The starting design is a nanobody whose three binding loops, the CDRs, sit against a target from Bacillota, a winged helix-turn-helix domain-containing protein. Domains of this family commonly bind DNA. Everything below, structures and outcomes alike, is a model's prediction, not a laboratory finding. Residues are numbered straight along each chain as shown.

Target sequence: DFTKNKVYKNDKELDITKTELELIKCFLNHKGMILTRKKLLDIVWGFDYFGEERTVDTHVRRLRKKVGENIIKTHRGLGYSLEQQSE

Starting nanobody: QVQLVESGGGLVQAGGSLRLSCTASGRISSSMNMAWFRQAPGKEREFLATVLQLLGLTYYMDSVKGRFTISRDKGKNTVYLQMDSLKPEDTAVYYCTASRYFLSRGAYWGQGTQVTVSS

CDR2 does much of the work. Its Leu52, Leu54, Leu55 and Leu57 form a greasy ridge over the target's Leu28, Leu82, Ile71, Val7 and Val67, and over the carbon chains of its Lys9 and Lys31. Next to the ridge, Thr58 and Tyr60 pair backbone to backbone with the target's strand at Tyr8 and Lys6, while Tyr59 packs on the target's Asn5, Val7 and Leu21 and hydrogen-bonds to Asn5. Asp62 forms a salt bridge with the target's Lys6. On the other side, CDR3 places Tyr101 and Phe102 on the target's helix around Lys25, Leu28 and Asn29, and the backbones of Ser31 (CDR1) and Arg100 (CDR3) hydrogen-bond to the target's Lys31. This design is the first running best.

The first trial combines L55Y, T58P and Y59R, all in CDR2. Leu55 packs on the target's Leu28, Ile71 and Leu82, and its backbone bonds to Lys9; Thr58 and Tyr59 make the strand contacts just described. Can this stretch take a ring, a proline and a positive charge together?

Prediction: the combination is strongly deleterious, and the running best stays. The model finds no placement it trusts, so the new contacts cannot be read. One likely factor is that proline is a poor partner for backbone pairing, though the trial cannot separate the swaps.

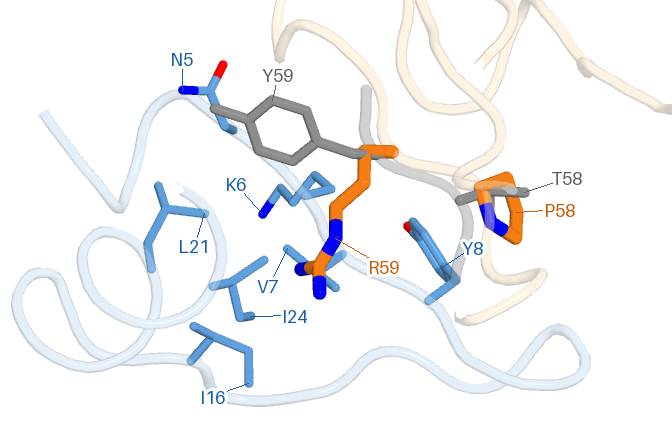
Y59R and T58P, with the variant laid onto the earlier design's pose, near the target's Asn5, Lys6, Val7, Tyr8, Ile16, Leu21 and Ile24; the old side chains are gray, the new ones orange and the target's residues blue. Throughout, dashed lines are the polar contacts of just the one model drawn; the text goes by what most predictions agree on, which may be fewer bonds.

The next trial brings S29D, L55R and Y101M to the same running best. Ser29, in CDR1, only grazes the target's Glu87. Leu55 sits in its greasy pocket, and Tyr101 packs on the target's Asn29. What happens when a charge replaces the leucine?

Prediction: the trio is expected to destabilize the complex severely, and it is not carried forward. Again the predicted pose is too uncertain to show contacts. Arginine at 55 would bring a charge among the target's Leu28, Ile71 and Leu82, a probable cost.

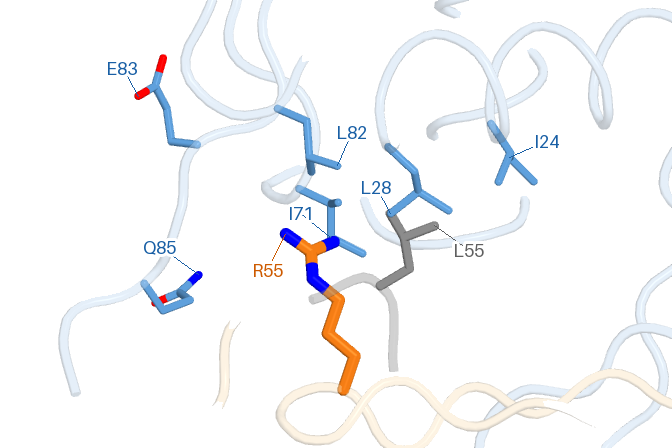
L55R, with the variant laid onto the earlier design's pose, near the target's Ile24, Leu28, Ile71, Leu82, Glu83 and Gln85.

Now consider gentler swaps: S29Y, L54V and L57I. Leu54 packs on the target's Lys31, Leu82 and Gln85; Leu57 packs on its Val7, Lys9 and Val67. Ser29 still grazes Glu87. Is it enough to stay greasy at 54 and 57?

Prediction: this trial is deleterious, plainly but not drastically, so the running best holds. Tyr29 does pack on the target's Glu87, and Arg105 gains a contact with its Asn29. But Val54 keeps only Leu82, Ile57 trades Val67 for Tyr8, and the salt bridge from Asp62 to the target's Lys6 disappears. The smaller valine probably covers less of the surface than leucine did.

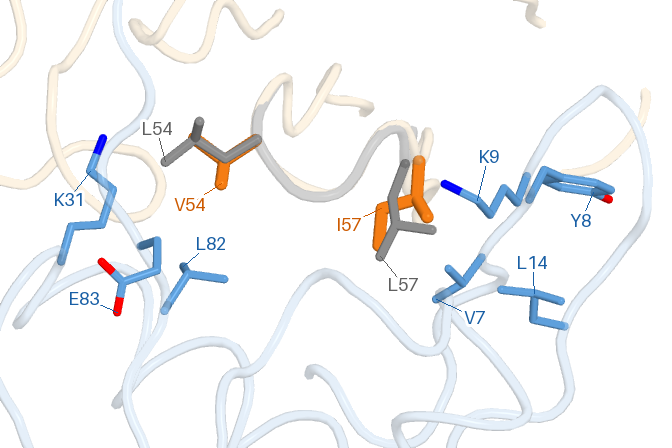
L57I and L54V near the target's Val7, Tyr8, Lys9, Leu14, Lys31, Leu82 and Glu83.

Would one added hydroxyl matter on the helix side? This trial joins F102Y to S31R and T58A. Phe102 packs on the target's Lys25 and Leu28, with a backbone bond to Asn29. Ser31 offers its backbone to the target's Lys31, and Thr58 pairs with Tyr8.

Prediction: strongly deleterious, with no reliable pose to inspect; the running best is unchanged. Arginine at 31 would put a positive charge beside the target's Lys31, which may well repel it. How much F102Y or T58A adds is unknown.

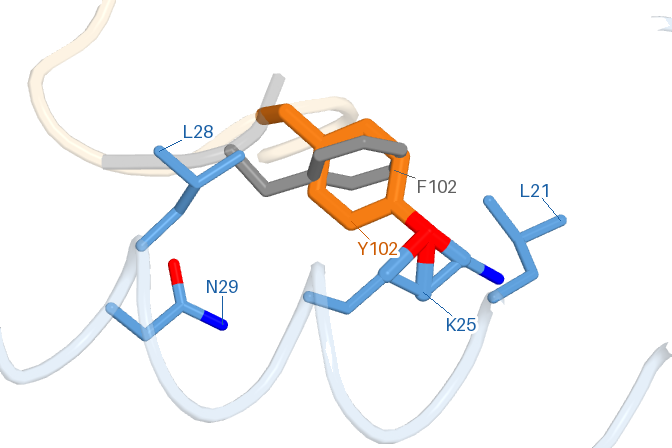
F102Y near the target's Leu21, Lys25, Leu28 and Asn29.

Next come L55V, L57Y and R105T. The two leucines fill their usual places on the ridge, while Arg105, in CDR3, just brushes the target's Asn29. Can valine and tyrosine stand in for leucine here?

Prediction: the complex is expected to be greatly destabilized, and the swaps are dropped. The model gives no dependable view of the new side chains. Valine is smaller than leucine and tyrosine is bulkier and more polar, so a poorer fit along the ridge is a fair guess.

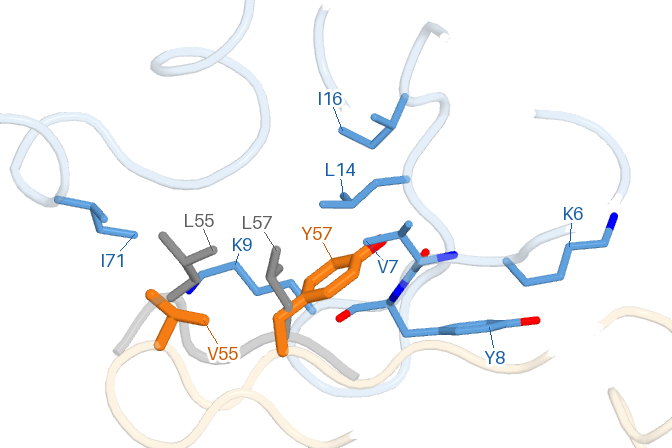
L57Y and L55V, with the variant laid onto the earlier design's pose, near the target's Lys6, Val7, Tyr8, Lys9, Leu14, Ile16 and Ile71.

The following trial trims one leucine and enlarges a neighbor: S30D, L54A and T58I. Ser30 lightly touches the target's Glu87, Leu54 packs on Lys31, Leu82 and Gln85, and Thr58 pairs with Tyr8 through its backbone. Which of these contacts survive?

Prediction: the set is deleterious, though it falls short of the steepest losses, and the running best remains. Ile58 keeps the backbone pairing with the target's Tyr8. Asp30 has no lasting contact, and Ala54 merely skims Leu28 and Lys31. The small alanine probably gives up much of leucine's greasy cover.

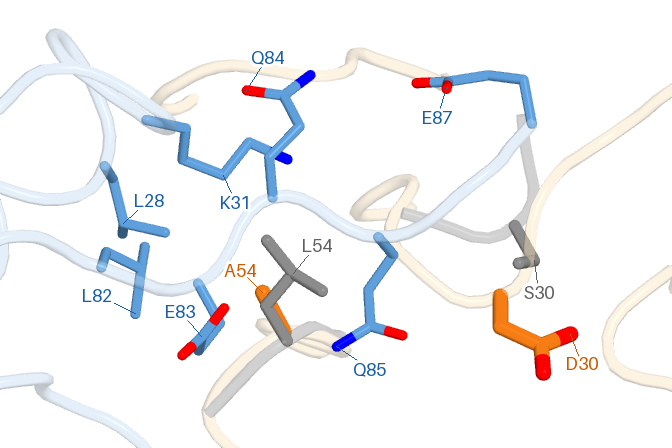
L54A and S30D near the target's Leu28, Lys31, Leu82, Glu83, Gln84, Gln85 and Glu87.

Position 58 returns with T58M, beside R100N and G106D in CDR3. Thr58 and Arg100 both reach the target through their backbones, to Tyr8 and Lys31, and Gly106 has no lasting contact with it. If the backbones do the bonding, does the side chain matter?

Prediction: the trio is beneficial and becomes the new running best. Met58 and Asn100 keep the same backbone bonds, Asp106 stays clear of the target, and the backbone of Asp62 gains a bond to the target's Asn5. Those contacts do not fully explain the gain, and the swaps cannot be credited separately. Having one less positive charge near the target's Lys31 may help.

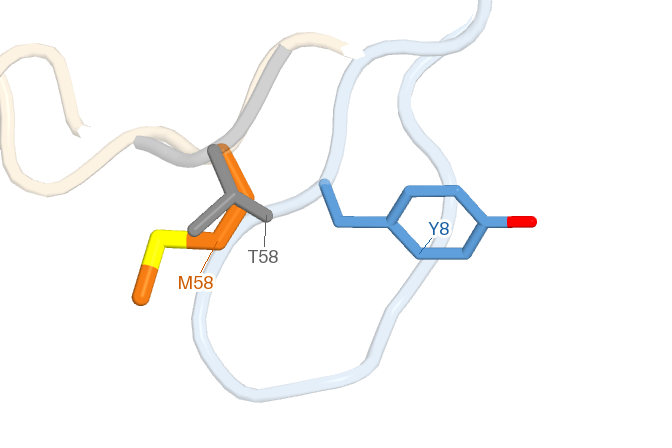
T58M near the target's Tyr8.

From this updated running best, with Met58, Asn100 and Asp106, the next trial makes S30G, L54Q and F102E. Ser30 skims the target's Gln85 and Glu87. Leu54 still packs on Lys31, Leu82 and Gln85, and Phe102 on Lys25 and Leu28. Could polar groups please the nearby lysines?

Prediction: no; the trial is strongly deleterious and leaves the running best in place. The modelled pose is too doubtful for contacts. Glutamate might attract the target's Lys25, but it would lose the greasy face that phenylalanine lays on Leu28, and that seems the likelier cost.

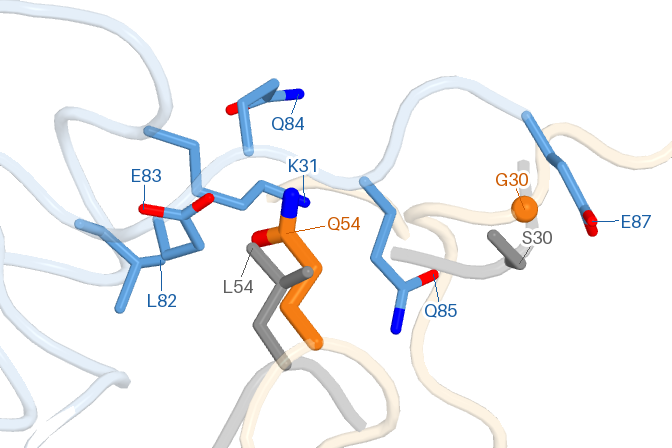
L54Q and S30G near the target's Lys31, Leu82, Glu83, Gln84, Gln85 and Glu87.

What if the changes are L57M, Y59R and N100Q? Leu57 packs on the target's Val7, Lys9 and Val67, Tyr59 packs on and bonds with its strand side, and Asn100 holds Lys31 by its backbone.

Prediction: the complex is expected to be strongly destabilized, and the running best carries on. No trustworthy arrangement emerges. Arginine at 59 lacks tyrosine's aromatic ring and adds a positive charge near the target's Lys6, a plausible problem.

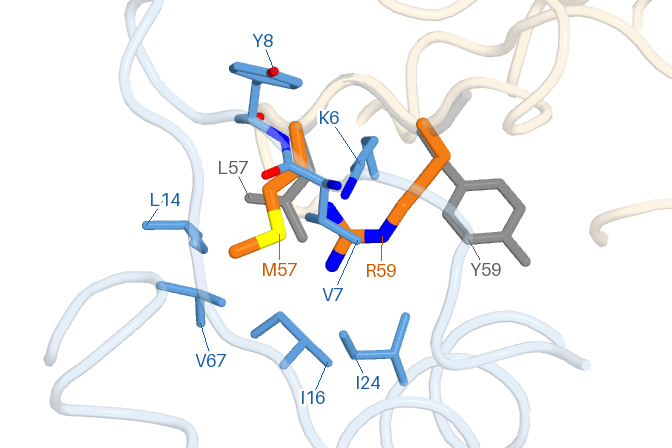
Y59R and L57M, with the variant laid onto the earlier design's pose, near the target's Lys6, Val7, Tyr8, Leu14, Ile16, Ile24 and Val67.

The ridge now faces L54D, G56P and L57Q. Leu54 and Leu57 make their packing contacts as before, and Gly56, between them, only brushes the target's Tyr8 and Lys9. Does the ridge work without its grease?

Prediction: this is strongly deleterious, so nothing is carried forward. The new contacts stay unresolved. Aspartate and glutamine both replace greasy surface with polar groups, which probably suits the target's Leu82, Val7 and Val67 badly; proline's share is unclear.

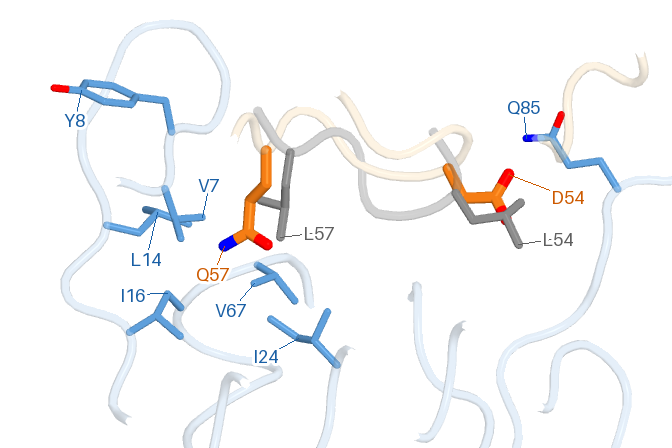
L54D and L57Q, with the variant laid onto the earlier design's pose, near the target's Val7, Tyr8, Leu14, Ile16, Ile24, Val67 and Gln85.

Another trial tests L55K, G56A and Y59R. In the running best, Leu55 packs on the target's Ile24 as well as Leu28, Ile71 and Leu82. Gly56 grazes Tyr8 and Lys9, and Tyr59 keeps its strand contacts. Is there room for two new positive charges?

Prediction: there appears not to be; the trio is strongly deleterious and the running best stands. The pose is again unreliable. Lysine at 55 would sit among greasy residues and near the target's own Lys9, a likely penalty, while the effect of G56A cannot be isolated.

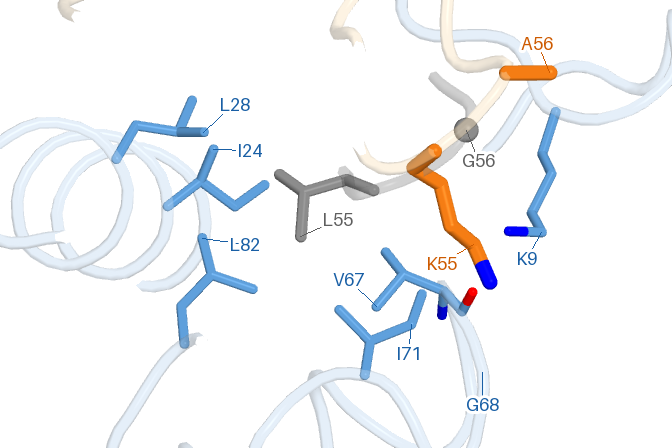
L55K and G56A, with the variant laid onto the earlier design's pose, near the target's Lys9, Ile24, Leu28, Val67, Gly68, Ile71 and Leu82.

Suppose every replacement stays greasy: L54M, L57F and F102L. The old residues cover the target's Lys31 and Leu82, its Val7 and Val67, and its Lys25 and Leu28. Is greasiness alone sufficient?

Prediction: strongly deleterious, and the running best does not move. With no confident placement, the contacts cannot say which swap hurts. The likely message is that size and shape count alongside greasiness.

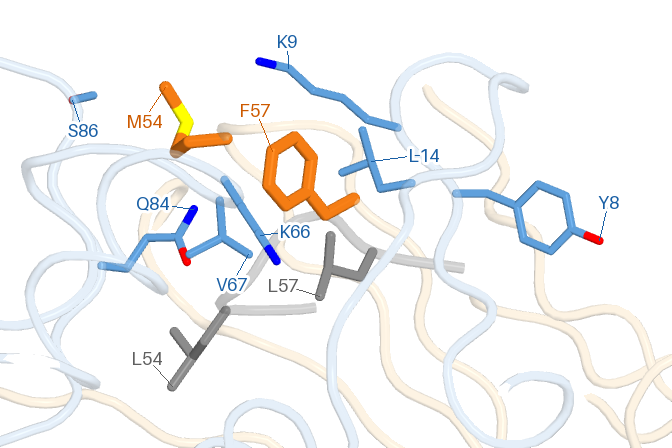
L57F and L54M near the target's Tyr8, Lys9, Leu14, Lys66, Val67, Gln84 and Ser86.

How about small polar residues? L54T and L57S shorten the ridge, and N100K puts a positive charge where the backbone meets the target's Lys31. The leucines' partners are the same as before.

Prediction: the complex is expected to be heavily destabilized, and the swaps are set aside. The model offers no firm contacts. Threonine and serine are smaller and more polar than leucine, so lost greasy cover is a reasonable explanation, with N100K a possible contributor.

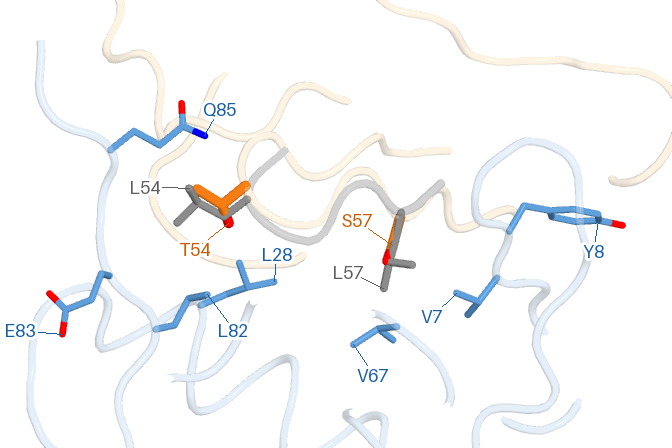
L57S and L54T, with the variant laid onto the earlier design's pose, near the target's Val7, Tyr8, Leu28, Val67, Leu82, Glu83 and Gln85.

Next, L54F enlarges one side chain while Y59L and Y101V remove two aromatic rings. Leu54 packs on the target's Lys31, Leu82 and Gln85; Tyr59 packs on Asn5, Val7 and Leu21 and bonds to Asn5; Tyr101 packs on Asn29. Does the larger ring make up for the lost ones?

Prediction: it does not; the trial is strongly deleterious and the running best persists. Here the contacts are visible. Phe54 still packs on Lys31 and Leu82, now with Gln84. Leu59 keeps Asn5 and Val7 but loses Leu21 and the hydrogen bond, and Val101 scarcely meets Asn29. Asn33 gains a bond to the target's Lys31, yet Leu55 loses its backbone bond to Lys9, and Asp62 shifts its contacts and loses its salt bridge with Lys6. Leucine cannot replace tyrosine's polar hydroxyl, one probable part of the loss.

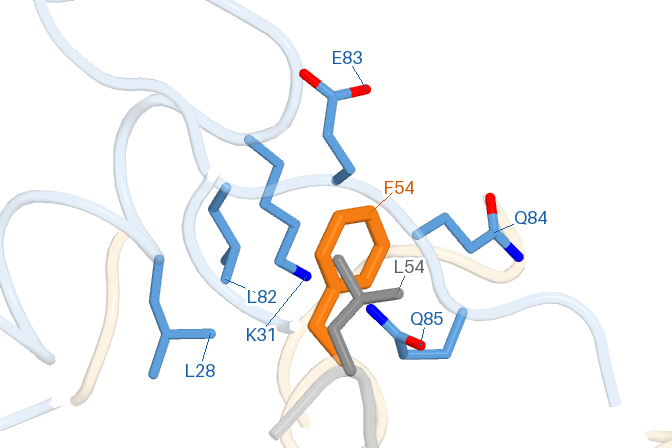
L54F near the target's Leu28, Lys31, Leu82, Glu83, Gln84 and Gln85.

The next trial pairs S29D with L55A and Y101Q. Ser29 grazes the target's Glu87, Leu55 fills the pocket by Ile24, Leu28, Ile71 and Leu82, and Tyr101 lies on Asn29. What does an almost empty position 55 do?

Prediction: the trio is strongly deleterious, and the running best is kept. No clear pose supports a contact reading. Alanine is too small to cover what leucine covers, a likely loss; aspartate near the target's Glu87 may add repulsion.

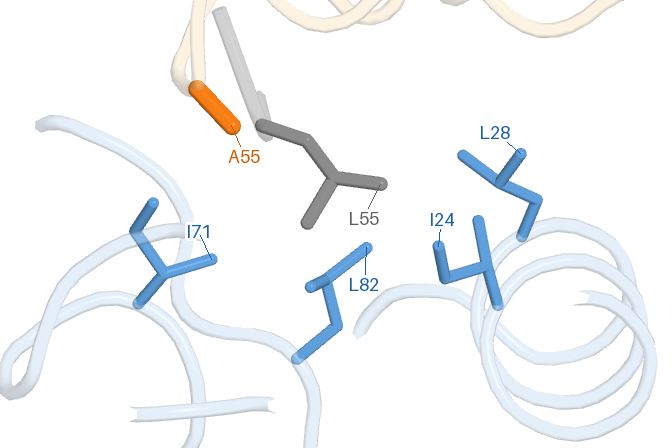
L55A near the target's Ile24, Leu28, Ile71 and Leu82.

Last, the edge of the site: S31T, M32A and S99D. Ser31 bonds to the target's Lys31 through its backbone, Met32 barely meets that same lysine, and Ser99 has no lasting contact. Can small changes here matter?

Prediction: together they are beneficial, and the result is the new running best. Thr31 keeps the backbone bond, adds another hydrogen bond to the target's Lys31 and packs on its Gln84. Ala32 still only skims Lys31, Asp99 remains out of contact, and Leu54 lets go of Gln85. Threonine's extra methyl group may help it pack, but the three swaps are not separated.

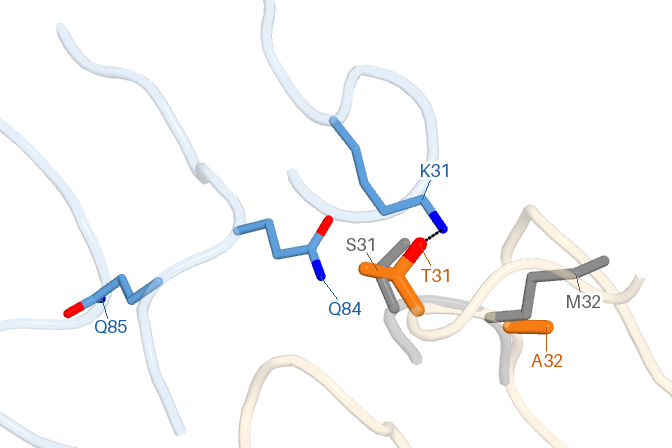
S31T and M32A near the target's Lys31, Gln84 and Gln85.

The best design overall therefore carries T58M, R100N, G106D, S31T, M32A and S99D. It is predicted to be far better than the start, with moderate confidence in its interface.

Best design: QVQLVESGGGLVQAGGSLRLSCTASGRISSTANMAWFRQAPGKEREFLATVLQLLGLMYYMDSVKGRFTISRDKGKNTVYLQMDSLKPEDTAVYYCTADNYFLSRDAYWGQGTQVTVSS

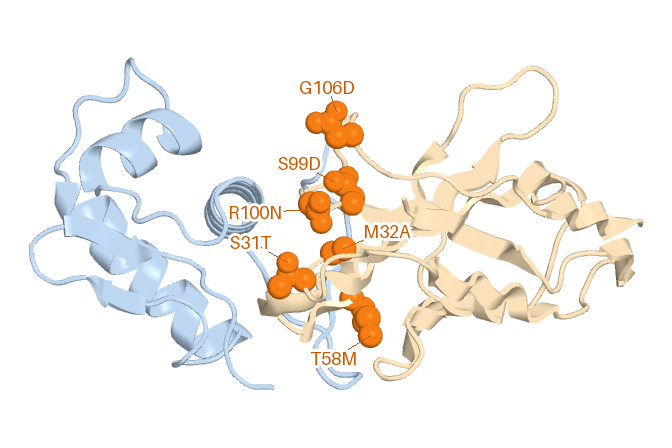
The whole final complex, with the target pale blue, the binder pale orange and the side chains that differ from the start shown as orange spheres.

What does this target want from a binder? The predictions favor leaving the greasy ridge alone. Every trial that changes Leu54, Leu55 or Leu57 does worse, whether the newcomer is charged, polar, smaller or bulkier, though always in company with other swaps. Leucine is the best choice seen at each.

They also favor aromatic residues at 59, 101 and 102: Tyr59 for the target's Asn5, Val7 and Leu21, Tyr101 for Asn29, and Phe102 for Lys25 and Leu28. No replacement tried there helps, but none is tested alone.

Position 58 needs its backbone pairing with the target's Tyr8 more than one particular side chain. Methionine appears in a beneficial trial; proline, alanine and isoleucine appear only in deleterious ones. Near the target's Lys31, small or uncharged side chains such as Thr31 and Asn100 look suitable, while trials adding arginine at 31, or lysine or glutamine at 100, fare badly. Asp62 is worth keeping for its salt bridge with the target's Lys6.

Above all, avoid placing charge in the greasy pocket, and be wary of extra positive charge on a surface already rich in lysine.